# Minibinder design against BLOC-1 subunit 5

The starting binder covers a long helical surface of the target, biogenesis of lysosome-related organelles complex 1 (BLOC-1) subunit 5 from Percomorphaceae. Leucine and valine line the middle of this surface, with polar and charged residues around them. The binder has 66 residues in two helices joined by a loop. All structures and outcomes here are computed predictions, not measurements, and real binding may differ.

Target sequence: MDKVIKDVGDIQSRLLDHRPLSMQRREKRGHRESRLLDNLNKSVTETNEQLQNSSSEDIKQQLSDVIARLGAANHVAQRIQQRELQGQQEQQRLKEEVDEEHAKTVGQISAKYNEMKKDLEKLDI

Starting binder: SEEELAIKAIKSELSLLKKIAKKAIKGKSPKKVKKINKLVDKIEKINNKQIKLLEKRIAKKEAAAQ

Computed backbone of the complex, before any changes:
């Protein structure tokens, strides 16, 4: 279980990296993010199978792992939305306005996940 | 699409979260049950917002393609 949490943390750190991007790196990152989402779904299947025999200590760990995977999925969703916003600006032919409310909501979600991780650590189960 | 993959992953994790929470509250005091349910509710609300944002993106892409 700690390995899954560590892997999620490593991926989140890379998604927040501000290194310059080329079109080839942008495409490769998209494929990697799709593979991450598929791996998260496989982890759900494995956890669901283990749930029938879970102890109390296993249940807390399973809850922590699900919250971490939800955070990872939301970070990928944020990157998807960031790429679309950048593409719209680059075309310059479109008179569509940037959706500032959308970007603000996406940014706030990351902060809320960090708060919820702290709330989970406070739970005595 | 990548939006659909993200929605699928989020929905699958939410479903699992609810199953785990049901097991976690069995036999617990009302105070602990309330804390667990509150945490789950927070997670559901945040994720429903994200799903709605992703669904808006899919609709925008479909409209632009017509």
């Amino acid at each position: 279980m700690d390995k899954v949490i560590k892997d999620v943390g490593d991926i989140q750190s890379r998604l927040l990296d501000h290194r310059p991007l080329s079109m080839q790196r942008r495409e490769k990152r998209g494929h990697r993010e799709s593979r991450l989402l598929d791996n998260l779904n496989k982890s759900v299947t494995e956890t669901n199978e283990q749930l029938q025999n879970s102890s109390s200590e296993d249940i807390k760990q399973q809850l922590s792992d699900v919250i971490a995977r939800l955070g990872a999925a939301n970070h990928v969703a944020q990157r998807i939305q960031q790429r679309e916003l950048q593409g719209q600006q680059e075309q310059q032919r479109l008179k569509e306005e940037v959706d500032e409310e959308h970007a603000k909501t996406v940014g706030q979600i990351s902060a809320k996940y960090n708060e919820m991780k702290k709330d989970l650590e406070k739970l005595d189960i | 699409s990548e939006e659909e993959l993200a929605i699928k992953a989020i929905k699958s994790e939410l479903s699992l979260l609810k199953k785990i929470a049901k097991k976690a509250i069995k036999g617990k005091s009302p105070k602990k049950v309330k804390k667990i349910n509150k945490l789950v509710d927070k997670i559901e609300k945040i994720n429903n917002k994200q799903i709605k944002l992703l669904e808006k993106r899919i609709a925008k892409k479909e409209a632009a393609a017509q």

Each variant is made from and compared with the template, the best design so far. Mutated residues belong to the binder, and the residues they touch belong to the target.

## L39R and R57Q

In the binder's second helix, Leu39 rests on target Met116 and Leu120, while Arg57 hydrogen-bonds to the backbone of Ile80 and Gln81 and forms a salt bridge with Glu84. With L39R and R57Q, the predicted association seems to improve, and this variant becomes the template. Arg39 only grazes Ile67, and Gln57 lies against Gln81 and Glu84. These sparser contacts do not explain the gain.

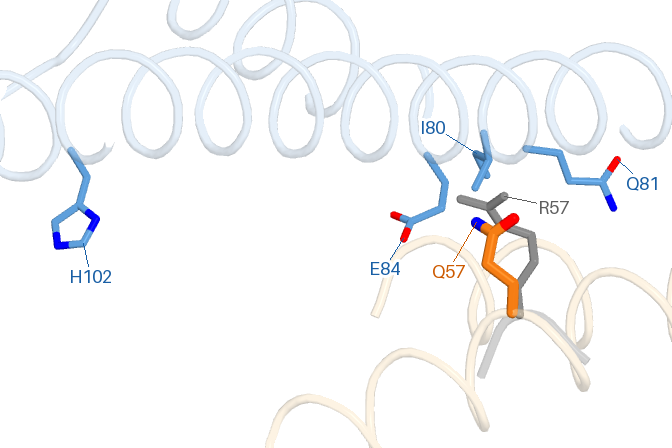
R57Q beside target Ile80, Gln81 and Glu84, with the old side chain gray, the new one orange and target residues blue. Only one of the repeated predictions is pictured each time, with dashes for its possible hydrogen bonds; the text goes by what most predictions agree on, which may be fewer bonds.

## N47H and Q50R

Binder Asn47 and Gln50 both hydrogen-bond to target Asn74, and Gln50 also bonds to Gln81. N47H with Q50R: essentially no change in predicted binding, so the template stays. His47 bonds to the Leu70 backbone instead, while Arg50 keeps glutamine's partners and reaches Gln78. The old and new polar contacts may be roughly equivalent.

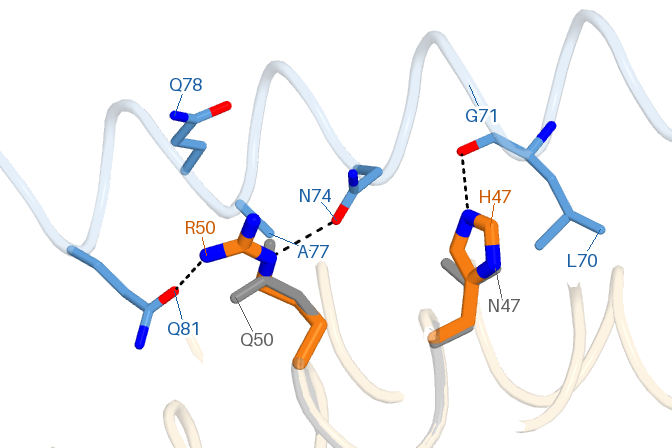
N47H and Q50R near target Leu70, Asn74, Gln78 and Gln81.

## L5M and E13L

In the first helix, binder Leu5 skims target Ser34, Leu37 and Asp38. Glu13 lies among Val44, Val66 and Leu70 and pairs with Arg69. L5M with E13L appears to have no real effect on modelled binding, and the template is unchanged. Met5 sits more snugly, while Leu13 gives up the salt bridge and Val66. Easier burial of an uncharged side chain may offset those losses.

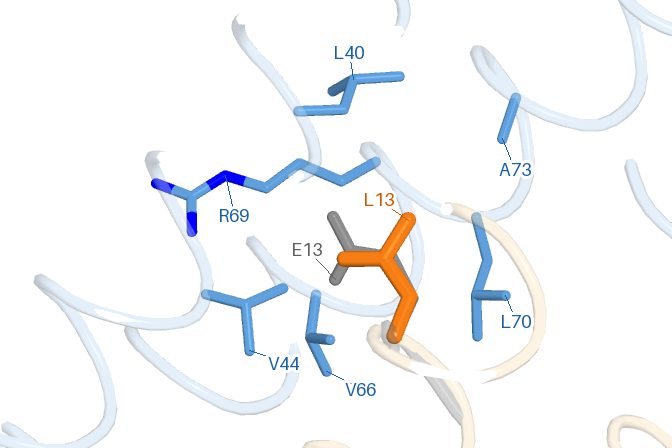
E13L among target Val44, Val66, Arg69 and Leu70.

## E13T and Q50L

E13T and Q50L replace the binder's salt-bridge partner for target Arg69 and a hydrogen-bond partner for Asn74 and Gln81. The predicted outcome is a steep decline in binding, and the variant is dropped. Thr13 and Leu50 still touch the target but make none of those bonds. Leucine probably suits the target's amide patch poorly, though the shorter threonine may also contribute.

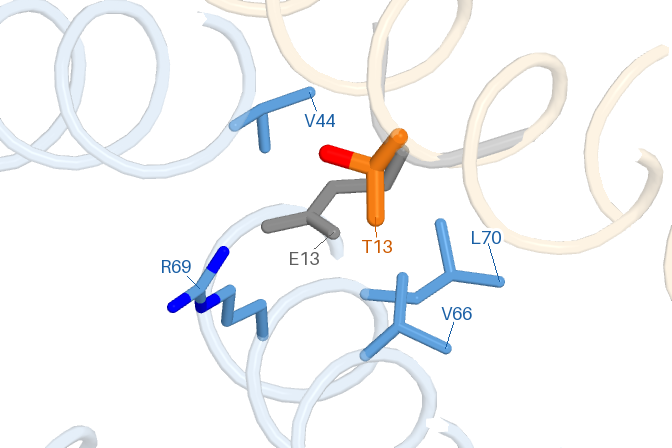
E13T among target Val44, Val66, Arg69 and Leu70.

## A9V, E13L and Q50R

Binder Ala9 hardly reaches target Leu37, Glu13 pairs with Arg69, and Gln50 bonds to Asn74 and Gln81. Here is what these mutations do: they raise predicted affinity, and all three enter the template. Val9 nestles against Leu37 and Asn41, Leu13 meets Val44, Arg69 and Leu70, and Arg50 adds Gln78. E13L and Q50R each appeared in a neutral pair, which points to valine filling a gap, although no variant tests it alone.

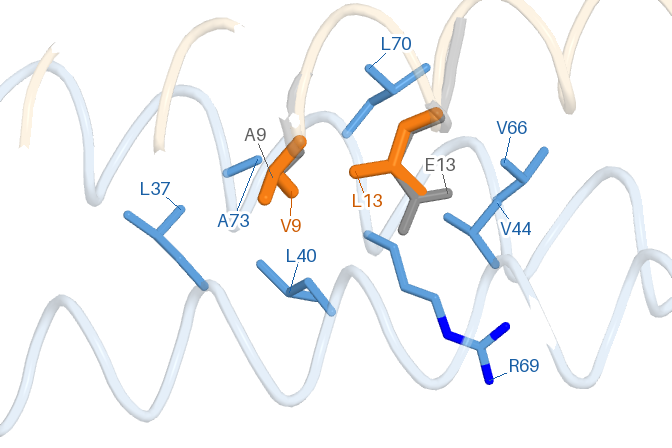
A9V and E13L beside target Leu37, Val44, Arg69 and Leu70.

## E2K and L5M

Binder Glu2 pairs with target Arg83 but sits near the like-charged Glu33, and Leu5 touches Ser34 and Leu37. Once E2K and L5M are introduced, the design is predicted to bind more tightly and becomes the template. Lys2 forms a salt bridge with Glu33 and a hydrogen bond to the Gly30 backbone, while Met5 adds Asp38. Together these plausibly outweigh the new repulsion from target Arg83.

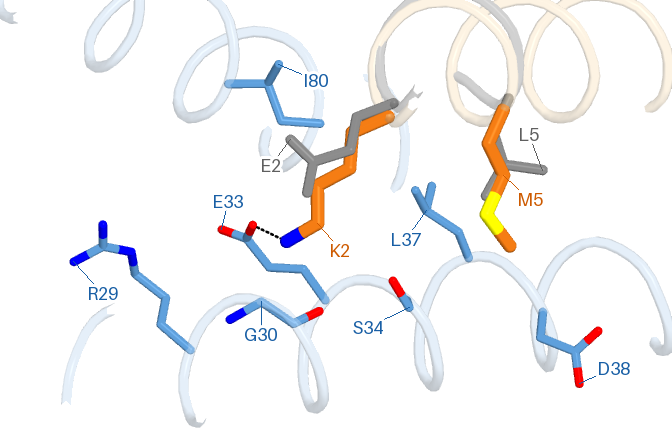
E2K and L5M near target Gly30, Glu33, Ser34, Leu37 and Asp38.

## E3N, I43V and K60N

Binder Glu3 touches target Ile80 near Glu84, Ile43 touches Ile67, and Lys60 hydrogen-bonds to Gln88. With these mutations, the computed association seems to hold, and the template stays. Asn3 makes only faint contact, Val43 adds Leu70, and Asn60 has no lasting partner. The contacts lost at the edge of the interface probably contribute little.

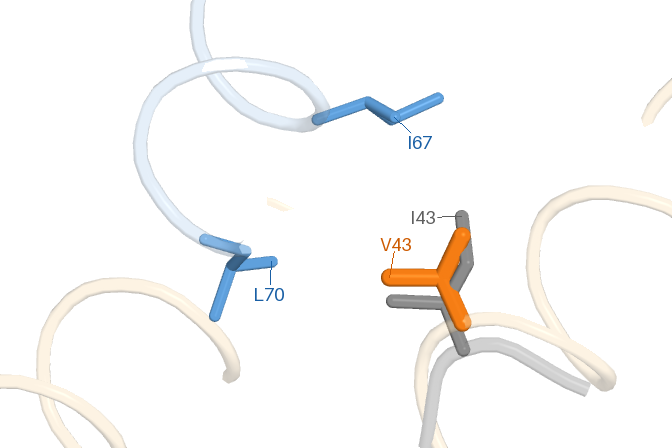
I43V beside target Ile67 and Leu70.

## L16M, L17F and L53K

Binder Leu16 sits on target Val44, Thr47 and Val66, Leu17 on Val66 and Leu70, and Leu53 on Gln81. L16M, L17F and L53K: a much worse predicted binder, which is not kept. Met16 extends to Asn48 and Leu51, Phe17 trades Leu70 for Leu63 and Ile67, and Lys53 nearly leaves Gln81. Binder Ser12, Leu14 and Ile43 lose contacts, suggesting that the new shapes disturb the central fit.

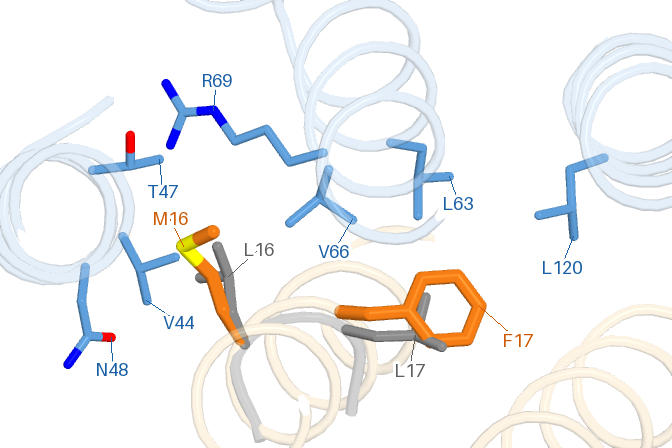
L16M and L17F near target Val44, Thr47, Leu63 and Val66.

## L13I, A24K and K61R

Binder Leu13 contacts target Val44, Arg69 and Leu70, Ala24 brushes Ile59 and Leu63, and Lys61 touches Glu84. The mutations appear to impair modelled binding and are discarded. Ile13 keeps the same partners, Lys24 gains contact, and Arg61 loosens. Binder Ser12 and Leu17 also lose contacts, perhaps because isoleucine branches closer to the backbone, but the three effects cannot be separated.

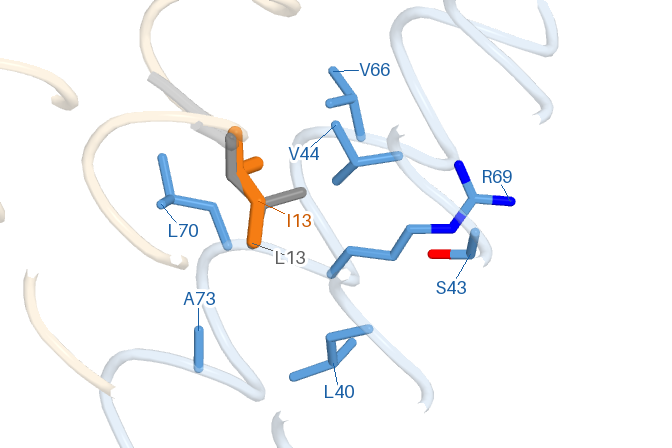
L13I among target Val44, Arg69 and Leu70.

## L16I and L17F

L16I and L17F alter the two binder leucines that share target Val66. The expected outcome is a large decline in binding, so the template stands. Both new residues keep the old partners and add others, yet binder Lys19 loses its bond to Asn48 and Ile10 leaves Ala73. Touching more residues need not mean fitting better, and leucine's shape probably matters here.

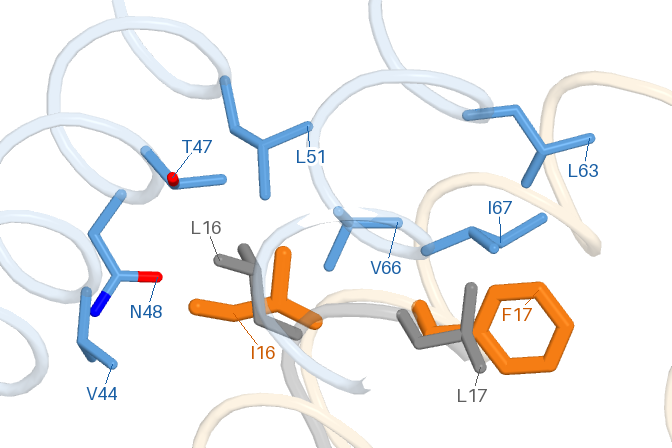
L16I and L17F near target Val44, Leu51, Leu63, Val66 and Ile67.

## K2E and K60A

Binder Lys2 pairs with target Glu33, and Lys60 bonds to Gln88. Together, K2E and K60A lower predicted affinity, and neither is kept. Glu2 regains Arg83 but again faces Glu33, while Ala60 finds no stable partner. An earlier variant tolerates losing the bond to target Gln88, so the charge reversal is the likelier cause.

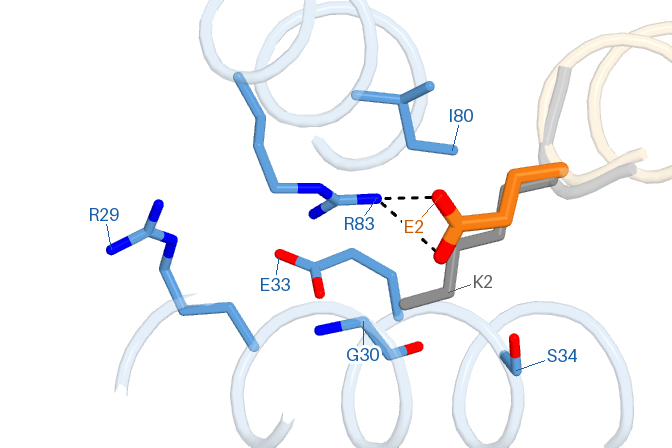
K2E near target Gly30, Glu33, Ile80 and Arg83.

## L14I, L16T and K19W

Binder Leu14 touches target Leu70, Leu16 covers Val44, Thr47 and Val66, and Lys19 bonds to Asn48. Once all three are mutated, the binder becomes far weaker in the prediction, and the variant is dropped. The binder shifts on the target, with Ile14 scarcely reaching Leu70, Thr16 bonding to Asn48 and Trp19 leaning on Leu51. Lost hydrophobic packing at position 16 is a likely contributor.

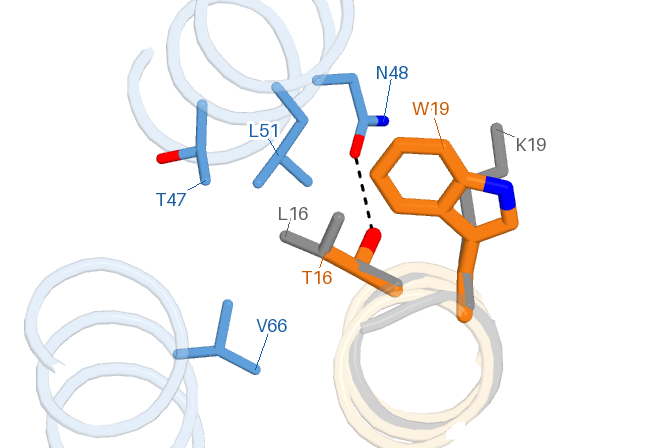
L16T and K19W beside target Thr47, Asn48, Leu51 and Val66.

## I10W and R50Q

Binder Ile10 touches target Ala73, and Arg50 bonds to Asn74 and Gln81. With I10W and R50Q, the modelled association seems to deteriorate sharply, so the template is retained. Trp10 lies on Asn74 and Ala77, while Gln50 makes only glancing contacts. Glutamine forms both hydrogen bonds in earlier templates, so the bulky tryptophan may be crowding it out.

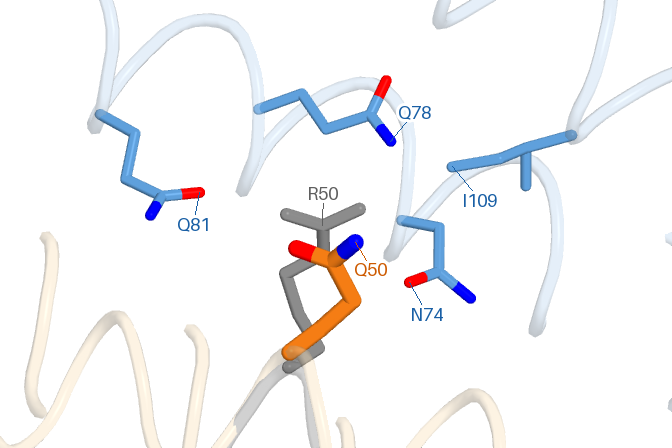
R50Q near target Asn74, Gln78, Gln81 and Ile109.

## I20P and Q57E

Binder Ile20 sits among target Leu51, Gln62, Leu63 and Val66, and Gln57 touches Gln81 and Glu84. I20P with Q57E: a far poorer predicted binder, which is set aside. Pro20 loses Val66, and Glu57 hardly meets Glu84. Proline lacks the backbone NH that helices use for hydrogen bonding and may distort the first helix, while Glu57 may be repelled by target Glu84.

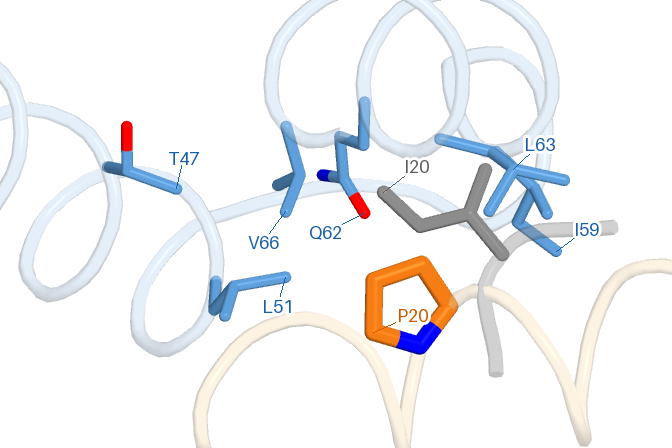
I20P among target Leu51, Gln62, Leu63 and Val66.

## M5F, V9A and L17Y

Binder Met5 and Val9 share target Leu37, Val9 also touches Asn41, and Leu17 rests on Val66 and Leu70. These mutations appear to impair predicted binding and are not carried forward. Phe5 keeps methionine's partners, Ala9 loses Asn41, and Tyr17 exchanges Leu70 for Leu63 and Ile67. A reopened gap at position 9 and an oversized ring at 17 could both contribute.

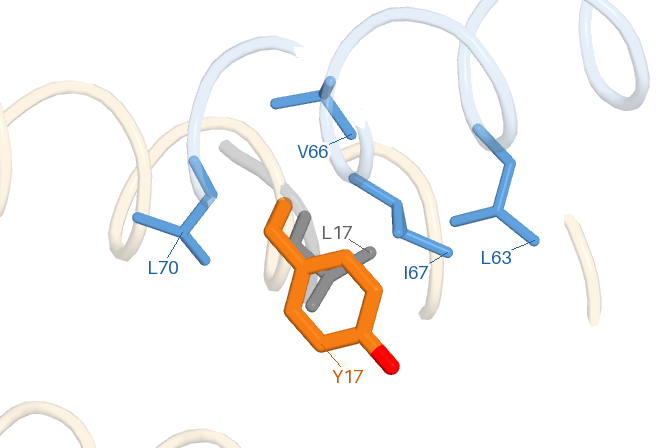
L17Y beside target Leu63, Val66, Ile67 and Leu70.

## V9A and L13A

V9A and L13A shorten binder side chains that together cover target Leu37, Asn41, Val44, Arg69 and Leu70. The computed outcome is a large drop in binding, and the template stays. Ala9 only skims the surface, and Ala13 retains just Leu70. Methyl groups are probably too small to fill this stretch of the interface.

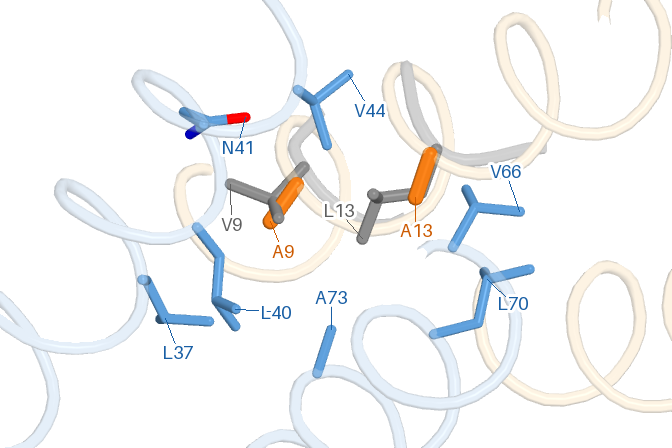
V9A and L13A near target Leu37, Asn41, Val44 and Leu70.

## L13F and L54Q

Binder Leu13 lies between target Val44, Arg69 and Leu70, while Leu54 grazes Ala77 and Gln81. L13F and Q54 in place of leucine greatly lower expected affinity, and the variant is discarded. It cannot be placed reliably on the target, so its contacts are unknown. Phenylalanine may be too large for the site, though an effect of L54Q cannot be excluded.

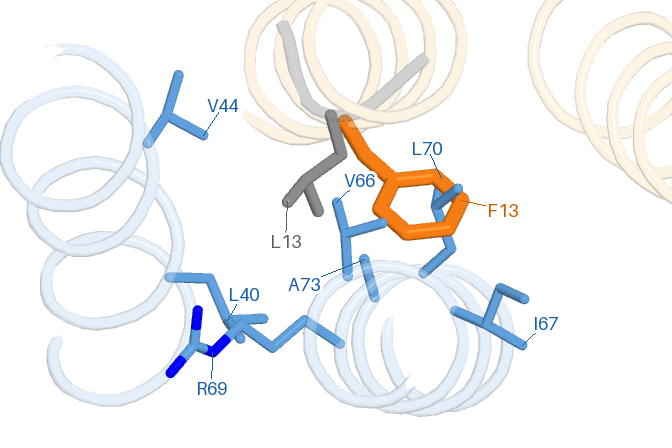
L13F, overlaid on the template's pose, among target Val44, Val66, Arg69 and Leu70.

## V9L and I10L

Binder Val9 touches target Leu37 and Asn41, and Ile10 touches Ala73. Once both become leucine, the design is a weaker predicted binder and is not kept. Leu10 retains Ala73 and Leu9 adds Leu40 and Ala73, but binder Met5, Ser12 and Lys19 lose contacts. The longer side chain at position 9 may prop the helix away from the target.

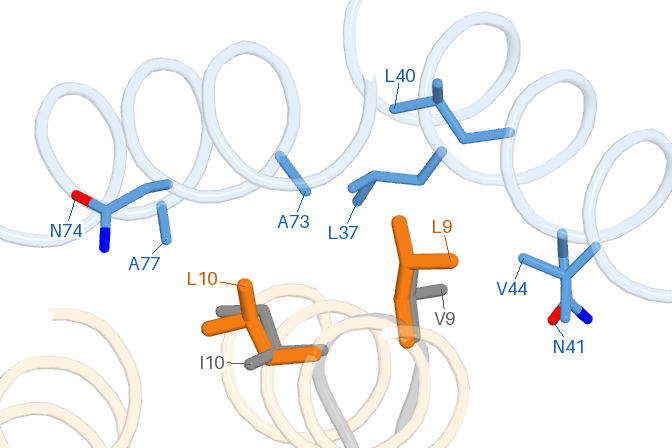
V9L and I10L near target Leu37, Leu40, Asn41 and Ala73.

## N47F and K60D

Binder Asn47 lightly touches target Leu70 and Asn74, and Lys60 bonds to Gln88. With N47F and K60D, the predicted association seems to deteriorate severely, leaving the template unchanged. Phe47 presses on Leu70 and Asn74, binder Arg50 loses its packing against Asn74, and Asp60 has no lasting contact. The ring may intrude on a patch that tolerates the smaller, polar histidine, though the new negative charge may also matter.

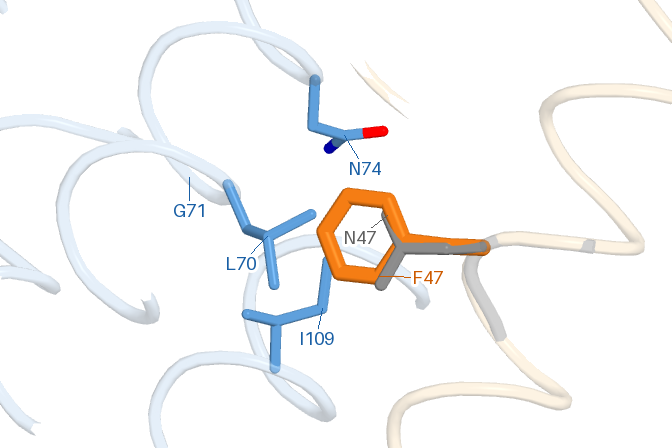
N47F beside target Leu70, Gly71, Asn74 and Ile109.

## The final design

The best design carries E2K, L5M, A9V, E13L, L39R, Q50R and R57Q. It is predicted to bind far better than the starting binder, and its interface is modelled with confidence.

Final binder: SKEEMAIKVIKSLLSLLKKIAKKAIKGKSPKKVKKINKRVDKIEKINNKRIKLLEKQIAKKEAAAQ

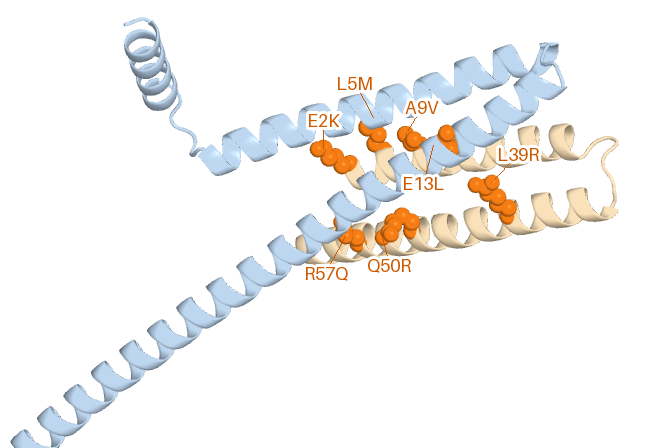
The final complex, with the target pale blue, the binder pale orange and side chains that differ from the start as orange spheres.

## What this target wants from a binder

The predictions favor a closely fitted aliphatic stripe along the binder's first helix. Val9 meets target Leu37 and Asn41, while Leu13, Leu16, Leu17 and Ile20 cover the patch around target Val44, Leu51, Val66 and Leu70. Beyond this core, they favor lysine at binder position 2 facing target Glu33, and a hydrogen-bonding side chain such as arginine or glutamine at 50 facing target Asn74 and Gln81. Binder positions 3, 5 and 43 seem more forgiving.

Because the mutations come in groups, the lessons for single positions are inferences. The predictions disfavor aromatic bulk at binder positions 10, 13 and 17, phenylalanine at 47, shrinking the side chains at 9, 13 or 16, and proline within the first helix. Even swaps among valine, leucine and isoleucine along the stripe accompany weaker predicted binding, so shape appears to matter as well as hydrophobicity.